A phenylalanine on one loop of the target, an EfeO-type cupredoxin-like domain-containing protein, sat at the heart of the site modelled for a starting nanobody.

Target: MAEPRIPARRTPARAWLLASLLALVWTLLPRSALAHDDGHATATTHVVTLEGMQFVPATLEAKPGERIEWVNKDLVPHTVTSTFGAFDSHSIAPGASWTYTADKPGSYPYTCQFHPGMLGTVVVR

Starting nanobody: QVQLAESGGGLVQAGGSLRLSCAASGRPISTYNMGWFRQAPGKERDFVAGIVSSDGEAYYADSVKGRFTITRDNYKNTLYLQMDSLKPEDTAVYYCKGIKYFYGTGGKYEVWGQGTLVTVSS

Predicted structure:
Amino acid sequence: MAEPRIPARRTPARAWLLASLLALVWTLLPRSALAHDDGHATATTHVVTLEGMQFVPATLEAKPGERIEWVNKDLVPHTVTSTFGAFDSHSIAPGASWTYTADKPGSYPYTCQFHPGMLGTVVVR
Amino acid sequence: QVQLAESGGGLVQAGGSLRLSCAASGRPISTYNMGWFRQAPGKERDFVAGIVSSDGEAYYADSVKGRFTITRDNYKNTLYLQMDSLKPEDTAVYYCKGIKYFYGTGGKYEVWGQGTLVTVSS
């Protein structure tokens, strides 16, 4: 069975509780949090696209605590799989995304488990 | 599949050096992404250094970069970690890890050694 369509979402990237704060119906402008618009959303989210069988950009720099969202723009599934086992998105379906929080300073190579020629690096500093 | 055995840990003064070895048996380490991890008391197991199977390129946590050097000897089937300029913060149990991904179908094989204790005294 080769249908790895499981979107391995590590965080709820665009949505938070729709509590009745009476503030608004907030459609997905950058920070998806609903209840506390200013106190919790300090971390930058970087975007890497999965496109043309490549990670774009191939090397991404982030600071500790920042988030990285991989968005699959190809028509085939991909993974974001750390070379030494630090993270694994599992299958990211076409049109889906996966988010990871970069906590530990260092350099972390990764690849697509379906397409070993797809190479990327996350540098956290 | 593969079995890993670490050695070379011990007690050392701050500023000193140690070399850890990870002897592998069963399978060639050249076919695995190989790495060193460490676990200090009360902390999670943290990445220290790794070496990519296909091209031999080395990667390091920032806390050890410039002080530690990972190498592999495919002939002896052994992974090494040279640790220089040791600090008390480097005190931990050090683990060797091998990981092989099965591309195309998904899946992985992962193996850890038993660990070797490194204690760095002030």

That residue, Phe84, was surrounded by the binder's Asn33, Phe47, Tyr59 and Ile99, while the CDR3 loop reached toward the target's Gln113. Numbering is sequential along each chain, not by an antibody scheme. All structures were predicted, and every effect came from comparing modelled interfaces, not from measurement. Each round made substitutions in the parent, the best binder design up to then.

## Round 1: Glu57Lys and Tyr101Phe

Glu57 in CDR2 had no steady contact. Tyr101 in CDR3 lay against the target's Thr81, Thr83 and Gln113 and hydrogen-bonded to the Ser82 backbone. The variant outperformed the starting design in silico by a wide margin and became the parent.

Phe101 gave up that bond but added packing on Thr111, while Lys57 stayed uninvolved. A plain ring may suit the threonine methyl groups better, although the substitutions were not tested separately.

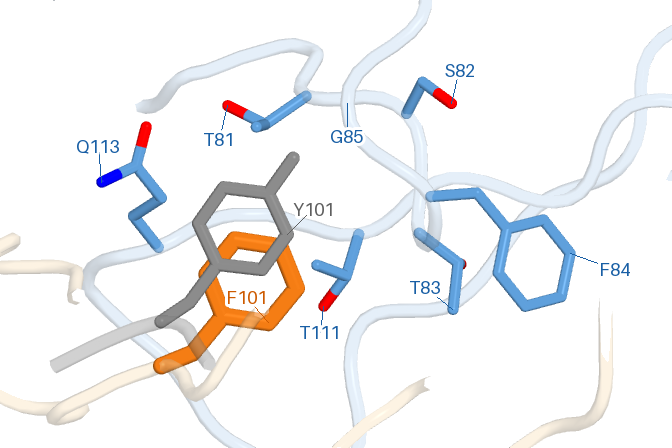
Tyr101Phe near Thr81, Thr83, Thr111 and Gln113, with the old side chain gray, the new one orange and target residues blue. Here and below, any dashes link polar atoms that lie close in one sampled model; the text follows the consensus of the predictions, so the two can differ.

## Round 2: Gly50Ser and Tyr103Leu

Gly50 in CDR2 grazed the target's Phe84. Tyr103 in CDR3 hydrogen-bonded to Thr111 and rested on Cys112, Gln113, His115 and Pro116. Predicted affinity fell sharply.

No reliable pose emerged. Serine may have crowded Phe84, and leucine lacks tyrosine's broad face and hydroxyl.

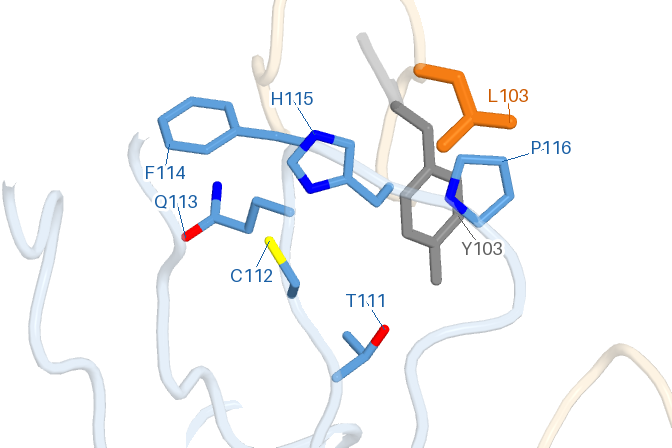
Tyr103Leu overlaid on the parent's pose, beside target residues Thr111 to Pro116.

## Round 3: Phe101Leu and Tyr103Leu

Phe101 covered the target's threonine patch and Gln113, and Tyr103 the stretch from Thr111 to Pro116. The variant ranked lower.

Leu101 kept only Thr81, and Leu103 only Gln113 and Pro116. Hydrophobicity alone seemed insufficient without the reach of the rings.

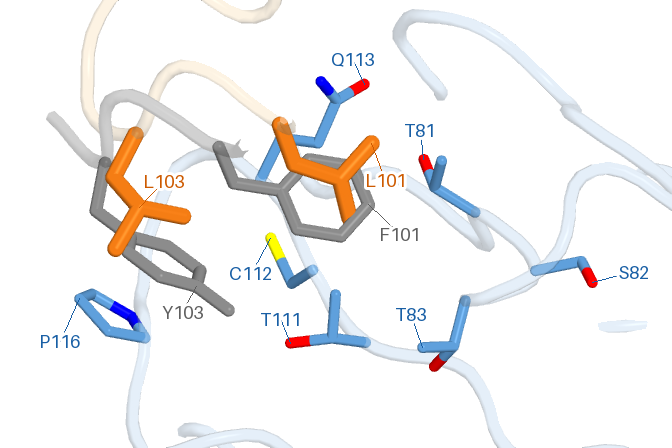
Phe101Leu and Tyr103Leu near the target's Thr81, Thr83, Gln113 and Pro116.

## Round 4: Ile51Leu and Tyr103Leu

Ile51 in CDR2 only brushed the target's Phe84, whereas Tyr103 lay along the Gln113 loop. The result was expected to be a much weaker binder.

Its pose was uncertain. The drop exceeded that of round 3, which also carried Leu103, so the altered branching at 51 may have contributed.

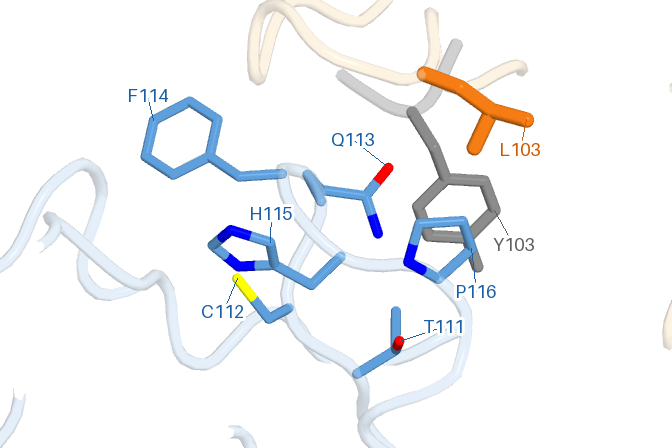
Tyr103Leu beside target residues Thr111 to Pro116.

## Round 5: Asn33Gln and Tyr59Pro

Asn33 in CDR1 touched the target's Thr83 and Phe84, and Tyr59 in CDR2 touched Phe84, Ser107 and Pro109. Together the substitutions were predicted to weaken binding greatly.

The complex could not be placed reliably. Proline removes a ring and can disrupt a strand, while glutamine may be too long.

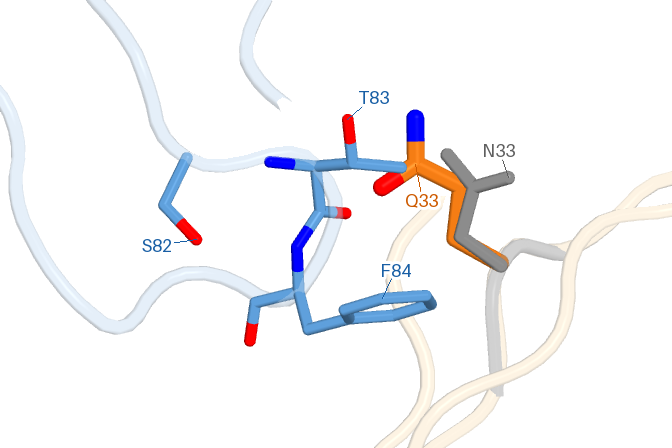
Asn33Gln superimposed on the parent's pose, near the target's Ser82, Thr83 and Phe84.

## Round 6: Phe101Gln and Tyr103Phe

Phe101 rested on the target's threonines, and Tyr103's hydroxyl could reach Thr111. This pair underperformed the parent in silico.

Gln101 merely skimmed the patch, and Phe103 retained Gln113 and Pro116 without the hydrogen bond. Both losses plausibly mattered.

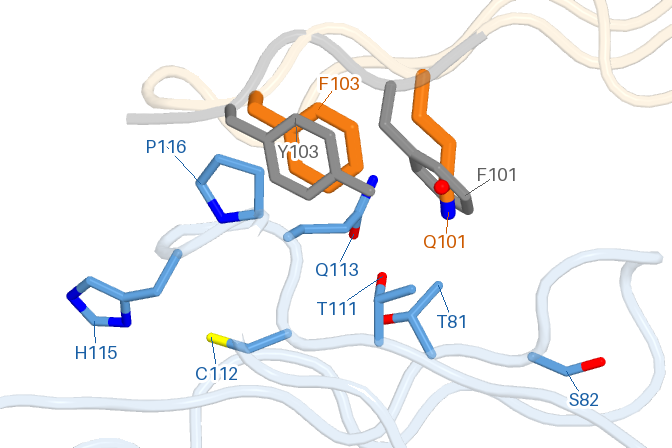
Phe101Gln and Tyr103Phe near the target's Thr81, Thr111, Gln113 and Pro116.

## Round 7: Asn33Trp and Thr105Trp

Asn33 sat against the target's Thr83 and Phe84, while Thr105 in CDR3 scarcely reached Phe114. The design ranked far lower.

No dependable pose was found. Tryptophan may simply have been too bulky at either position.

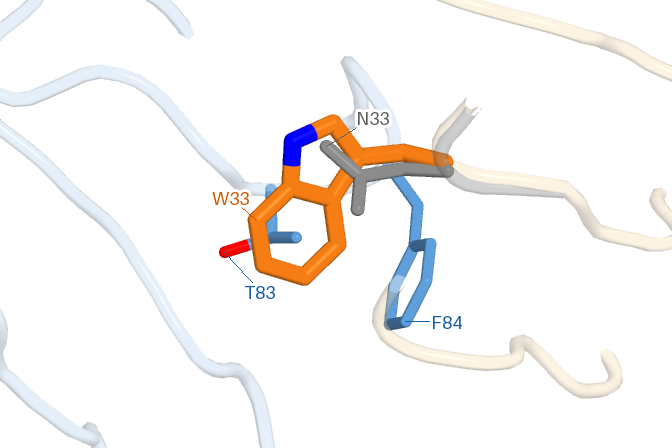
Asn33Trp placed on the parent's pose, beside the target's Thr83 and Phe84.

## Round 8: Phe102Asp and Gly107His

Both CDR3 residues had only glancing contact with the target's Gln113. Predicted affinity increased, and this variant became the parent.

Asp102 and His107 remained peripheral, so their contacts did not explain the gain. Elsewhere, the binder's Asn33 regained a hydrogen bond to the Thr83 backbone that round 1 had removed, and its Phe37 met Ala86, while backbone bonds to the target's Phe84 and Phe114 disappeared. The loop may have settled differently.

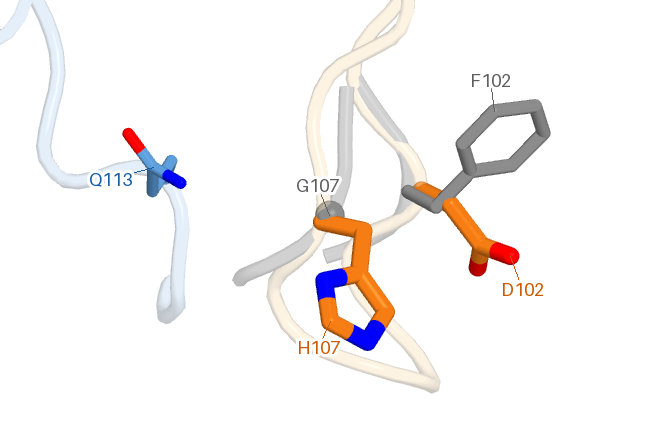
Phe102Asp and Gly107His near the target's Gln113.

## Round 9: Ile51Arg and Asp102Gly

Ile51 lay at the edge of the target's Phe84, and Asp102 at the edge of Gln113. The variant underperformed badly in silico.

The new residues touched just as little, and Asn33 lost its backbone partner. Position 51 usually faces a nanobody's core, where arginine would fit poorly, and glycine may have loosened CDR3.

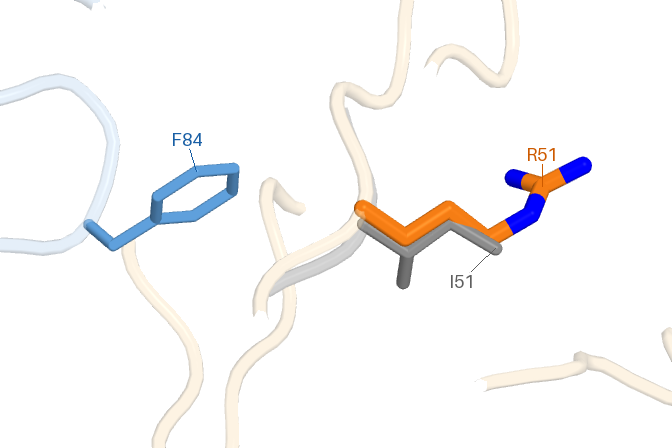
Ile51Arg near the target's Phe84.

## Round 10: Gly50Phe and Tyr103Asn

Gly50 lay close to the target's Phe84, and Tyr103 now covered Gln113, Phe114, His115 and Pro116. A far weaker binder was predicted.

The pose changed: Phe50 met the target's Met53, Asp74, Leu75 and Val76, and Asn103 had no lasting contact. Added bulk at 50 and the missing ring at 103 probably disfavored the original site.

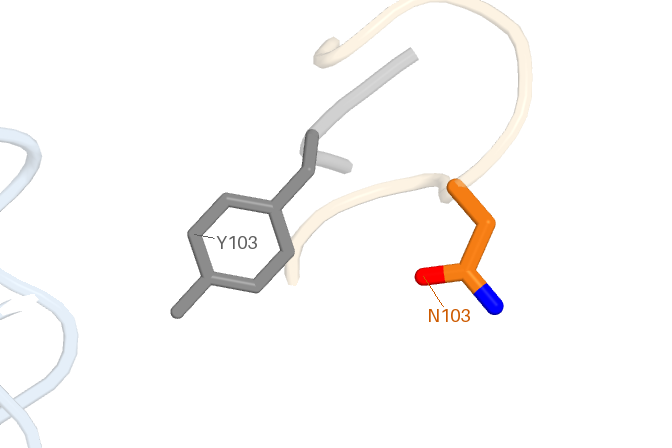
Tyr103Asn, with the parent laid onto the new pose and no target residue near enough to draw.

## Round 11: Lys57Glu and His107Gly

Lys57 had no stable contact, and His107 grazed the target's Gln113. With both reverted, predicted affinity was essentially unchanged, and the parent was kept.

The restored residues were equally peripheral, and losing Asn33's hydrogen bond carried no evident cost. Unless the effects cancelled, the earlier gains owed more to Phe101 and Asp102.

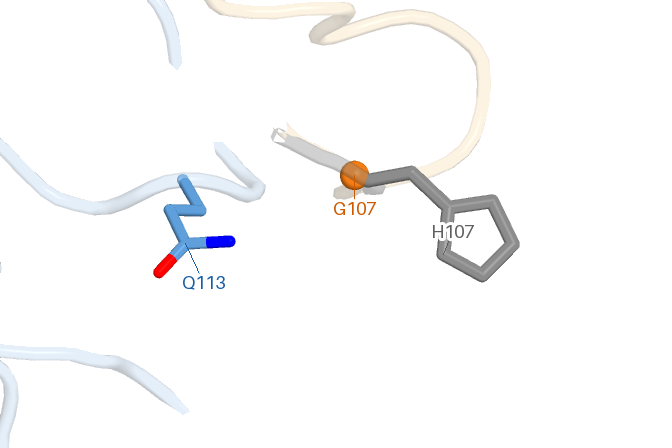
His107Gly near the target's Gln113.

## Round 12: Phe101Leu and His107Gly

Phe101 spanned the target's Thr81, Thr83, Thr111 and Gln113, which His107 just reached. The pair was predicted to weaken binding.

Leu101 held only Gln113. Since Gly107 had been tolerated in round 11, the lost threonine packing was the likelier cause.

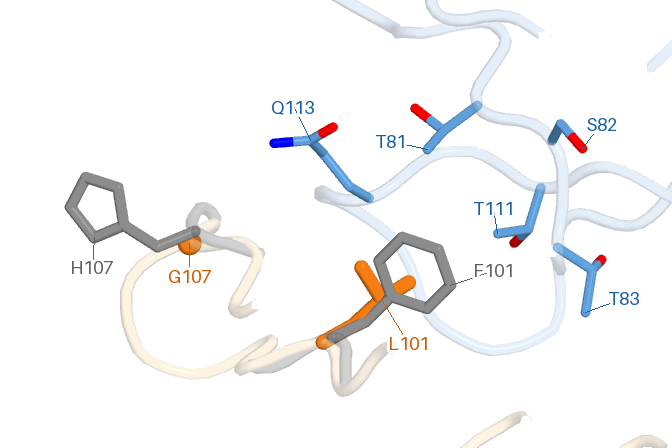
Phe101Leu and His107Gly near the target's Thr81, Thr83, Thr111 and Gln113.

## Round 13: Gly50Ser and Tyr103Phe

Gly50 bordered the target's Phe84, and Tyr103 lay across Gln113 to Pro116. This design ranked far below the parent.

As with Ser50 in round 2, no trustworthy pose resulted. Space beside Phe84 may be tight, though the missing hydroxyl at 103 could share responsibility.

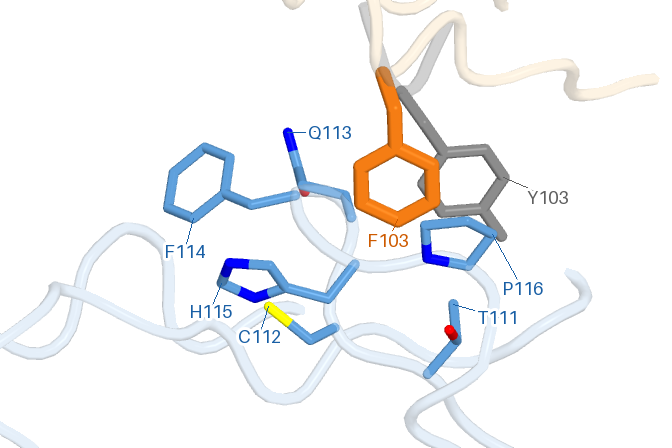
Tyr103Phe overlaid on the parent's pose, beside target residues Thr111 to Pro116.

## Round 14: Phe101Met and Tyr103Phe

Phe101 covered the target's threonines, and Tyr103 the neighboring loop. Predicted affinity decreased steeply.

Met101 lost Thr83, and Phe103 lost Phe114. These modest changes hardly accounted for so large a drop, but a flexible chain may replace a rigid ring poorly.

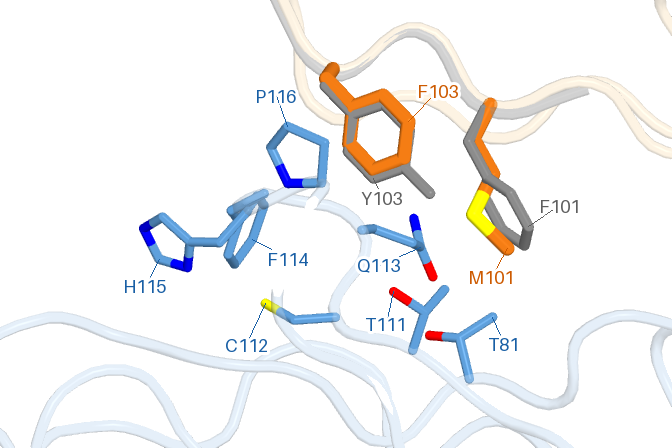
Phe101Met and Tyr103Phe near the target's Thr81 and Thr111 to Pro116.

## Round 15: Tyr103Asn and Lys108Ser

Tyr103 packed along the target's Gln113 loop, and Lys108 in CDR3 formed a salt bridge with Asp88. The variant was expected to bind much more weakly.

No convincing pose remained. Removing both a packing surface and a charge pair probably left CDR3 poorly anchored.

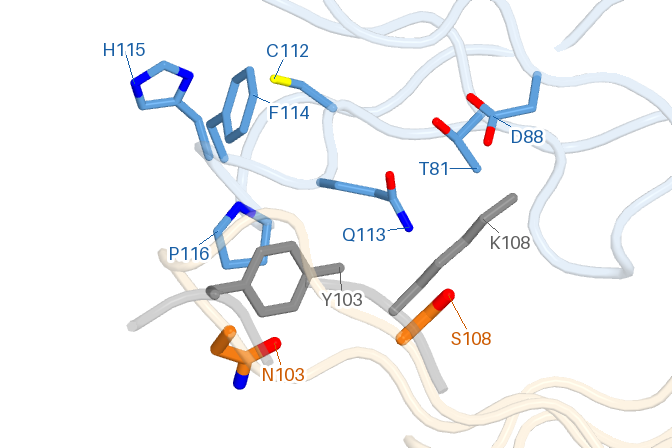
Tyr103Asn and Lys108Ser near the target's Asp88 and Cys112 to Pro116.

## Round 16: Gly106Ala and Lys108Ala

The backbone of Gly106 in CDR3 hydrogen-bonded to the target's Gln113, and Lys108 paired with Asp88. The design fell far short of the parent in silico.

Ala106 rested on Phe114 instead, and Ala108 only brushed Gln113. The new packing apparently could not offset the lost polar interactions.

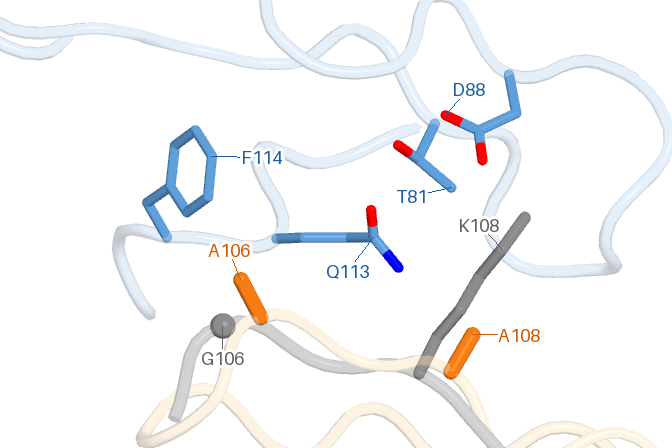
Gly106Ala and Lys108Ala near the target's Asp88, Gln113 and Phe114.

## What this target wants

The best design came from round 8 and carried Glu57Lys, Tyr101Phe, Phe102Asp and Gly107His. It ranked far above the start, with a confidently modelled interface.

Final nanobody: QVQLAESGGGLVQAGGSLRLSCAASGRPISTYNMGWFRQAPGKERDFVAGIVSSDGKAYYADSVKGRFTITRDNYKNTLYLQMDSLKPEDTAVYYCKGIKFDYGTGHKYEVWGQGTLVTVSS

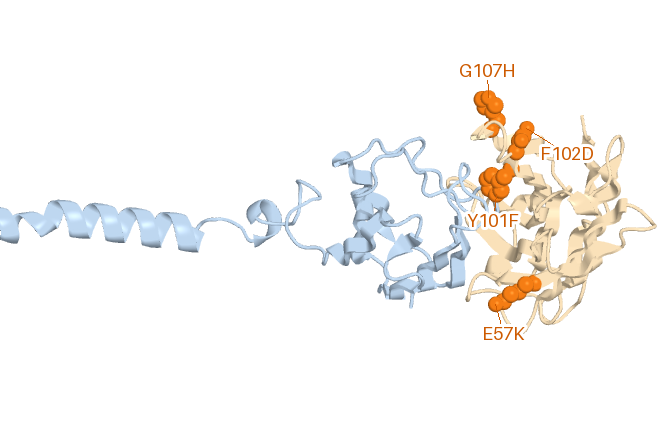
The final complex, with the target pale blue, the binder pale orange and side chains differing from the start as orange spheres.

The predictions favored phenylalanine at binder position 101, over the target's threonines, and tyrosine at 103, along Gln113 to Pro116. They also favored keeping Gly106 for its backbone bond and Lys108 opposite Asp88. Aspartate at 102 appeared useful for unclear reasons, while 57 and 107 seemed tolerant.

Around the target's Phe84, the models favored compact Asn33 and Gly50, aromatic Tyr59 and an unchanged Ile51. The binder's Phe47, Val52 and Ile99 added packing there, and its Asp46 and Asp62 paired with the target's Lys104 and Arg125, though none of these was varied.

Because substitutions came in pairs, individual roles remain inferences. Overall, the predictions argued against crowding Phe84, removing the charge at 108, or trading the rings at 101 and 103 for smaller or more flexible side chains.